# Side-chain substitutions in a minibinder against a DUF4154 protein

A methionine on a helix, flanked in sequence by charged residues, sat at the heart of the binding site on the target, a DUF4154 domain-containing protein from Nitrosomonadales. Every structure and binding outcome described here was computed rather than measured.

Target sequence: MGVTQPGAAGSVDERDMKAALIYNFSVYTTWPEDTAKAFHVCTFEDDQDNLNEQLLERKTINGKPVHVTHIRQLDELKNCQVLFVEDTTKAHDRRLFDLVKKYSVLLVDTAQNPTQTGMIQIELVDKRYHFVIHHQAVKEANLMLSSKLLRLAARVY

Starting binder, 66 residues: MSSPIEAAGRAFARRLRERGITIDELLDSVEELDTEDFDIPDSLLDRFPLGAIALYVLFYWGEDDQ

Modelled complex:
Amino acid sequence: MGVTQPGAAGSVDERDMKAALIYNFSVYTTWPEDTAKAFHVCTFEDDQDNLNEQLLERKTINGKPVHVTHIRQLDELKNCQVLFVEDTTKAHDRRLFDLVKKYSVLLVDTAQNPTQTGMIQIELVDKRYHFVIHHQAVKEANLMLSSKLLRLAARVY
Amino acid sequence: MSSPIEAAGRAFARRLRERGITIDELLDSVEELDTEDFDIPDSLLDRFPLGAIALYVLFYWGEDDQ
């Protein structure tokens, strides 16, 4: 019985659940303008493998095929609808937070403490996964969340 | 590729549809579900709250209509 896995990768169920959560967060969010030909879910190139990307790429969001895009630099955020971050150092970066708000990118991260920076945060509490929503930050990014999603969050700030 | 959580999500969605439970009813009353009536695995209940499981079910909701 493997109690832990080496490296940063989660279990198969966790990777699948994260993909489904990102899909639903996306379905229940409205972006201010939508001229892109694909729905881009971005991850940092050096912060990968905690997400079942193939599962997401089988879906369509807002009538657009889903593409998972690995970015290297912050200026690539302008091409993203969603950014998924597992690296807590990156998730707490003020410059990252300012740019996702500027470009209307829905930030989804797994930071430990939900009272820091963030929009939607998936967290592990008492061995169970929850998500919390920093609703003001989402609004500051000119994104609108459905009340259905807000009701399912463990907390809304 | 099918994982245990994917198989459970598809089965849960099918049972909800068979009982005539709509997506809106599920999202509005998820905490009132009798988990034994829907065969939700304990391994999911131990790791995820019902709200997260409900969103997971929505991911597969239409896939069994075909």

That methionine, target Met17, was covered by binder Ile5, Phe48 and Tyr56. The binder's fourth helix also laid Leu55 and Phe59 against largely nonpolar surfaces, while its Asp24, Asp28 and Glu63 formed salt bridges with target Lys148, Arg151 and Lys59.

Trial 1. Bearing F48H/L50F, the binder was predicted to bind less strongly. Its loop residue Phe48 had rested against target Met17 and Tyr129, while its Leu50 only grazed target Arg128. The variant could not be placed reliably on the target. Histidine may have been too polar for this patch, though either substitution could have been responsible. The starting design remained the current lead.

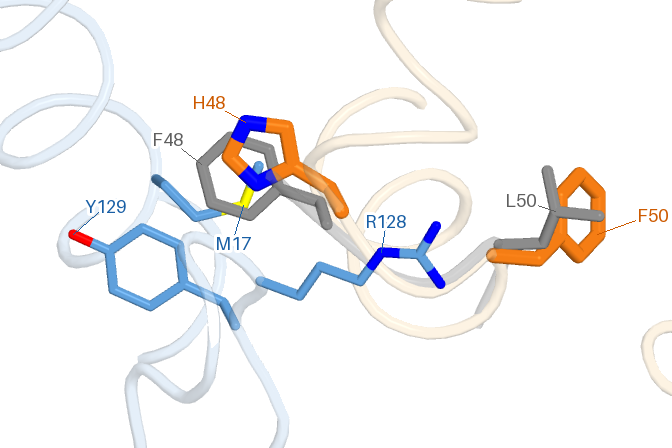
F48H/L50F beside target Met17, Arg128 and Tyr129, with old side chains gray, new ones orange and target residues blue. Dashes in these pictures mark polar contacts in a single prediction; the text goes by what most predictions agree on, which may be fewer bonds.

Trial 2. D24E/L58V in the binder left predicted binding about as it was. Binder Glu24 kept the salt bridge to target Lys148 and also packed against it. Binder Val58 met target Asn24, which leucine had only brushed. Both substitutions preserved the local chemistry, and neither was kept.

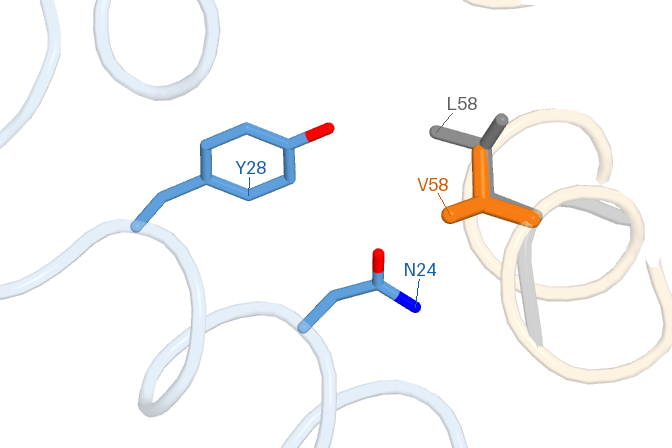
L58V with target Asn24 and Tyr28.

Trial 3. Variant F48N/L50F was predicted to be affinity-lowering. No dependable binding geometry emerged. A small, polar asparagine would be a poor replacement for a ring lying on target Met17 and Tyr129, but L50F was again present and could equally have caused the loss. The pair was dropped.

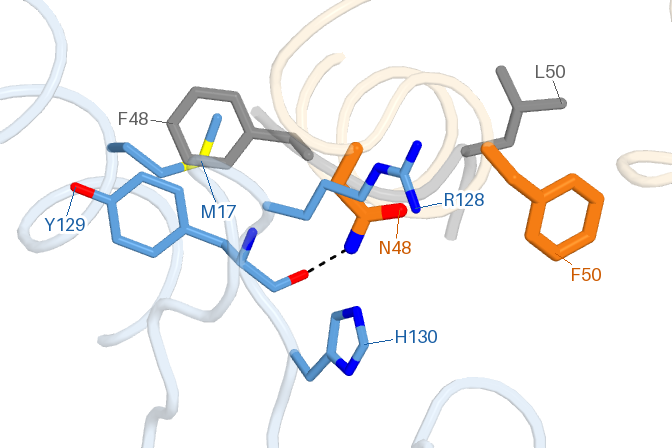
F48N/L50F with target Met17, Arg128, Tyr129 and His130.

Trial 4. With F48M/A52V, the binder was expected to bind more strongly, and it became the current lead. Binder Met48 stayed against target Met17 but gave up phenylalanine's other contacts. On the fourth helix, Ala52 had scarcely reached the target, whereas Val52 packed against target Phe131. Binder Arg47 also gained contact with target Met17. A flexible methionine and a larger valine may together have fitted this nonpolar surface more closely.

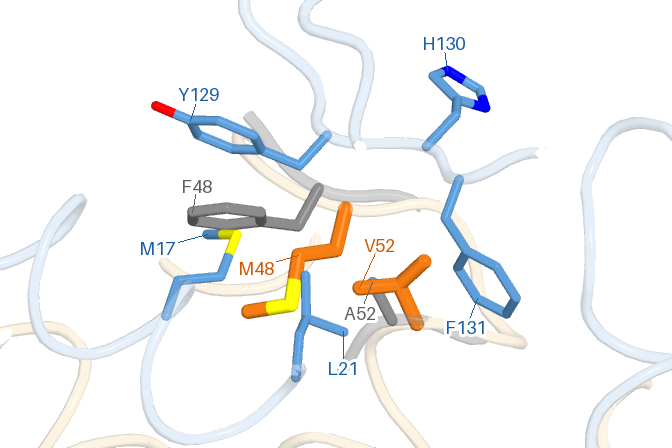
F48M/A52V with target Met17, Leu21, Tyr129, His130 and Phe131.

Trial 5. S43D/Y56F weakened predicted binding and was set aside. Binder Tyr56 had lain against target Met17 and Ala20, while binder Ser43 had no lasting contact. The new complex was too uncertain to show whether the lost tyrosine hydroxyl or the added charge mattered.

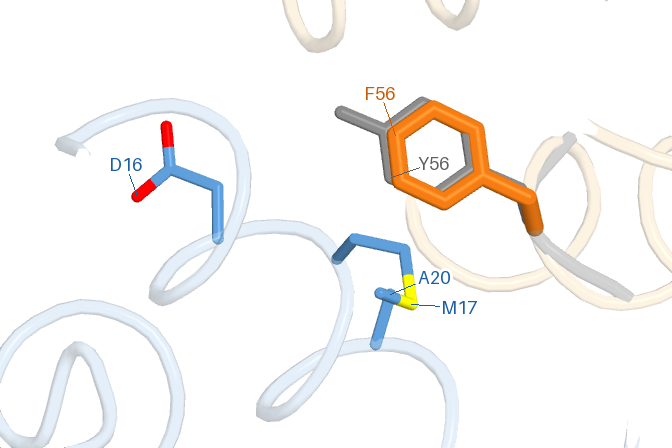
Y56F with target Asp16, Met17 and Ala20.

Trial 6. Variant I5V/V52A was computed to be sharply affinity-lowering and was discarded. Binder Ile5 had touched target Asp13 and Met17, and binder Val52 had reached target Phe131. Shortening both side chains plausibly loosened the packing, although no reliable model was available to confirm it.

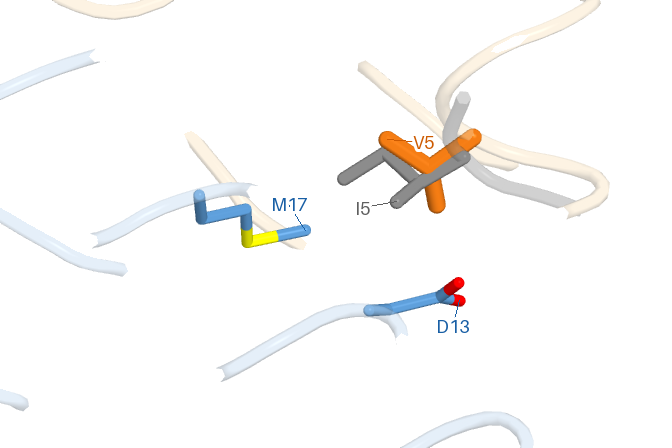
I5V with target Asp13 and Met17.

Trial 7. Carrying S3Y/D24W, the binder was predicted to bind far less strongly. Its Ser3 had hydrogen-bonded to target Asp13 and Asp16, and its Asp24 had paired with target Lys148. Tryptophan cannot form that salt bridge, and both bulky rings may have crowded these polar sites. The variant found no convincing placement and was not kept.

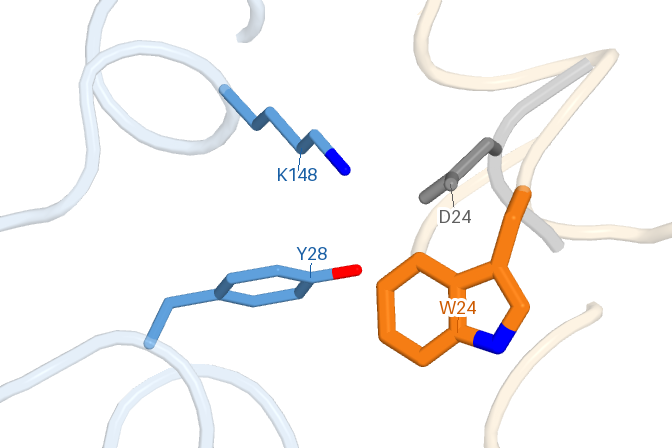
D24W with target Tyr28 and Lys148.

Trial 8. E6D/V52A greatly weakened predicted binding and was rejected. The complex could not be modelled with confidence. Binder Glu6 had sat near the like-charged target Asp16, and aspartate retained that charge, while alanine removed the branch that had met target Phe131. This second large loss involving V52A suggested that valine mattered, although neither trial changed it alone.

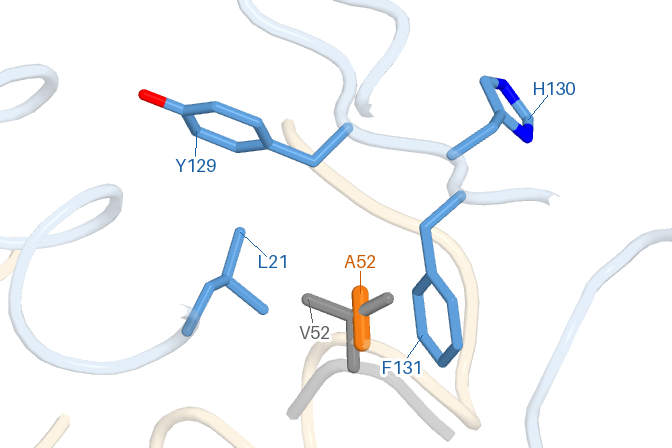
V52A with target Leu21, Tyr129, His130 and Phe131.

Trial 9. Variant D46F/Y56D was predicted to be strongly affinity-lowering, so the current lead stood. Binder Asp46 had only skimmed target Lys127 and Arg128, whereas binder Tyr56 had covered target Met17 and Ala20. The new arrangement was unresolved, but a carboxylate on that nonpolar patch, beside target Asp16, would probably be costly.

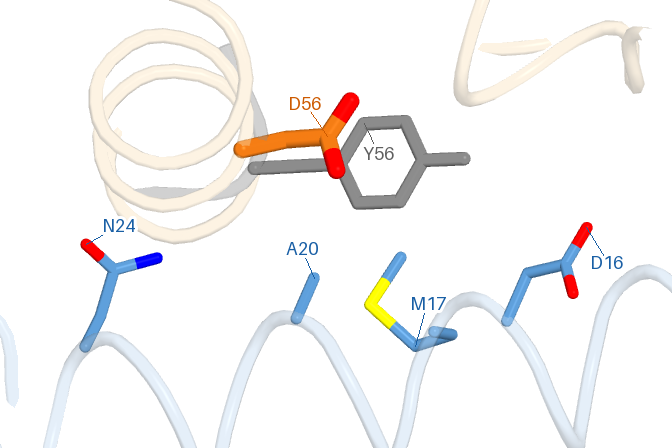
Y56D with target Asp16, Met17, Ala20 and Asn24.

Trial 10. Bearing P4N/L45D, the binder was expected to bind less strongly, and the pair was dropped. Binder Pro4 had lightly brushed target Asp13, and binder Leu45 had made a backbone hydrogen bond to target Arg128. These contacts did not explain the loss, and the variant gave no trustworthy complex.

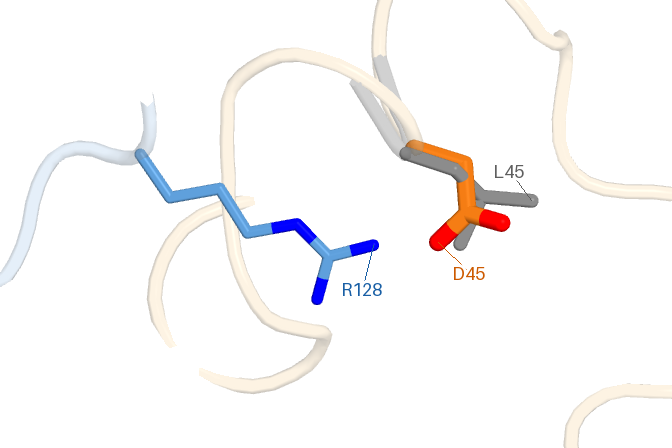
L45D with target Arg128.

Trial 11. E6Q/P49S greatly strengthened predicted binding, and the variant became the current lead. Binder Gln6 hydrogen-bonded to target Asp16, where glutamate had faced a like charge. In the binder loop, Ser49 kept proline's packing against target His130 and added hydrogen bonds to the backbone of target Tyr129. Unlike proline, serine offers both a backbone NH and a hydroxyl. Binder Val52 gained contacts with target Met17, Leu21 and His130, while binder Arg47 left Met17. Both substitutions plausibly helped, but their shares could not be separated.

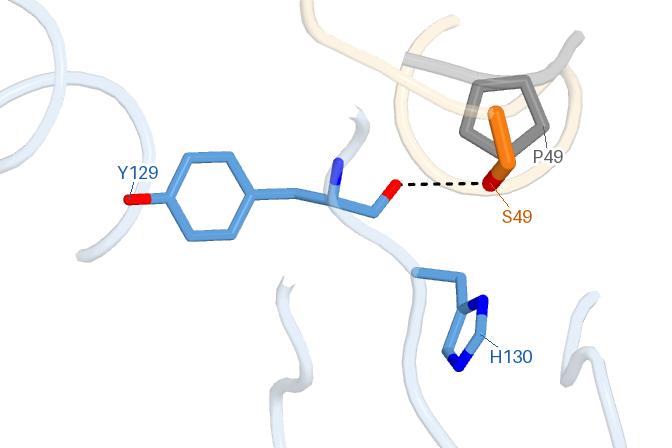
P49S with target Tyr129 and His130.

Trial 12. Variant F59L/E63A was computed to be affinity-lowering and was not retained. Binder Leu59 still touched target Ala20, Tyr23, Leu55 and Lys59, but the backbone hydrogen bond to that lysine disappeared, as did the salt bridge from binder Glu63. Binder Ala54 also lost contact with target Leu152. A weaker hold on target Lys59 was one likely cause.

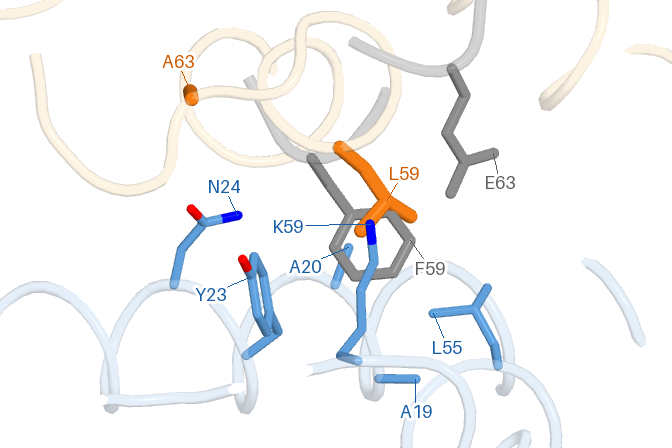
F59L/E63A with target Ala19, Ala20, Tyr23, Asn24, Leu55 and Lys59.

Trial 13. With I5Y/V52L, the binder was predicted to bind much less strongly, and it was discarded. Binder Tyr5 still met target Asp13, and binder Leu52 added target Tyr129 to valine's contacts. However, the binder lost the Arg47 salt bridge to target Asp13, a Ser49 hydrogen bond to target Tyr129, and Ala54 packing against target Leu152. The larger side chains may have pushed their neighbours out of position.

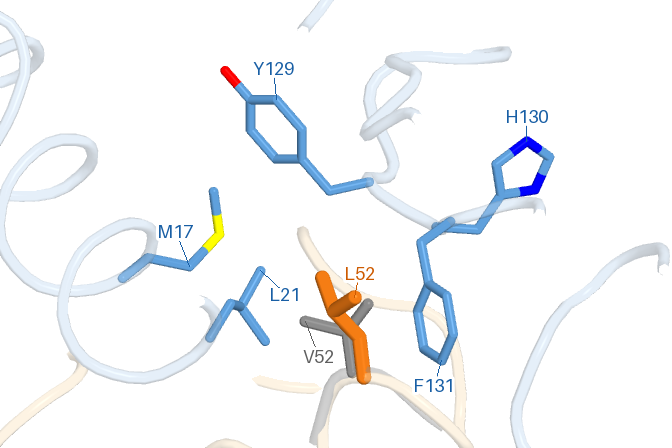
V52L with target Met17, Leu21, Tyr129, His130 and Phe131.

Trial 14. I5S/V30A left modelled binding essentially unchanged and was not adopted. Binder Ser5 added packing against target Val12 and hydrogen bonds to target Asp16 and the Asp13 backbone. Binder Ala30, however, hardly reached target Leu152, where valine had packed, and binder Ser3 and Arg47 lost their bonds to target Asp13. Gains and losses apparently cancelled.

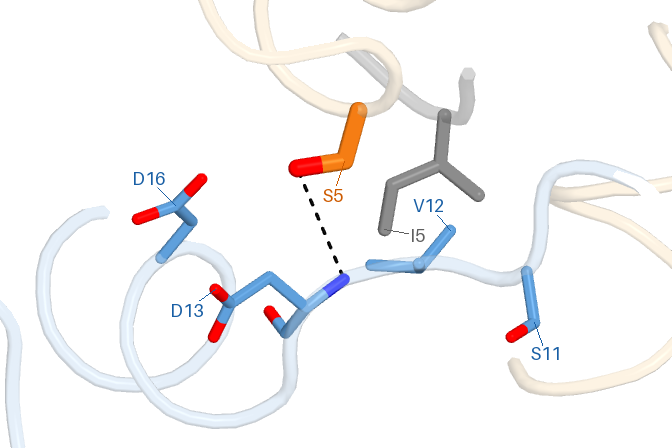
I5S with target Ser11, Val12, Asp13 and Asp16.

Trial 15. Variant I5S/G51P was predicted to be affinity-enhancing and became the current lead. Binder Pro51, early in the fourth helix where proline is often tolerated, packed against target Leu152, which glycine had only grazed. Binder Ser5 bonded to the target Asp13 backbone and joined binder Ser43, Arg47 and Met48 around target Val12, although some contacts with target Asp13 and Lys148 were lost. Comparison with trial 14 suggested a benefit from covering target Leu152, whether by adding Pro51, keeping Val30 or both.

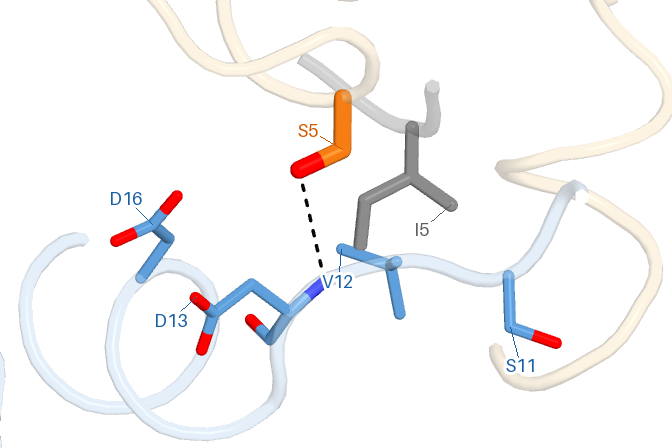
I5S beside target Ser11, Val12, Asp13 and Asp16.

Trial 16. Bearing I23K/L45V, the binder was expected to bind with about the same strength, and the pair was not kept. Binder Ile23 had scarcely met target Tyr28, and lysine made no steady contact. Binder Val45 preserved the backbone hydrogen bond to target Arg128, though binder Arg47 slipped off target Val12. Alongside trial 10, this hinted that position 45 accepted a nonpolar replacement more readily than an acidic one.

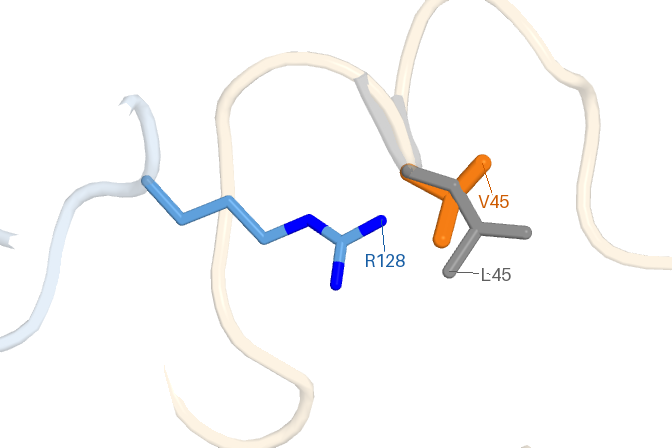
L45V with target Arg128.

The best design came from trial 15. It carried I5S/E6Q/F48M/P49S/G51P/A52V and was predicted to bind far more strongly than the start, with a confidently modelled interface.

Final binder: MSSPSQAAGRAFARRLRERGITIDELLDSVEELDTEDFDIPDSLLDRMSLPVIALYVLFYWGEDDQ

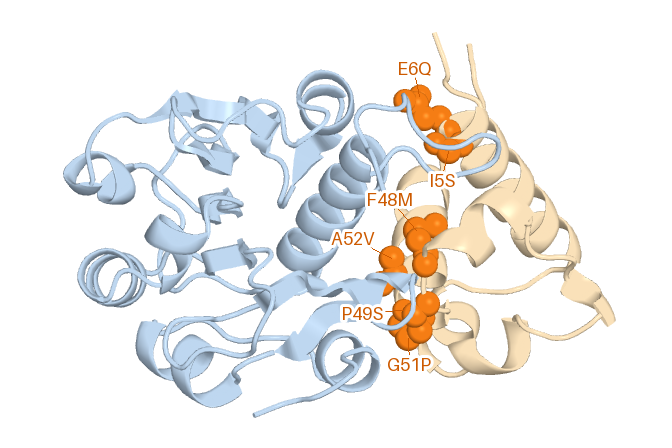
The final complex, with the target pale blue, the binder pale orange and side chains that differ from the start as orange spheres.

The predictions favored a closely fitted nonpolar centre: binder Met48, Val52 and Tyr56 around target Met17, binder Val30 and Pro51 on target Leu152, binder Leu55 against target Leu21 and Phe131, and binder Phe59 against target Ala20 and Tyr23. Around it they favored neutral hydrogen-bonding groups, with binder Ser3, Ser5 and Gln6 facing target Asp13 and Asp16, and binder Ser49 pairing with the backbone of target Tyr129. Acidic residues at binder positions 24, 28 and 63 matched target Lys148, Arg151 and Lys59.

Because substitutions came in pairs, the cautions remained inferences. On the binder, the predictions disfavored a polar residue at 48, shrinking or enlarging Val52, replacing Tyr56, keeping an acid at 6, and giving up the salt bridges at 24 or 63.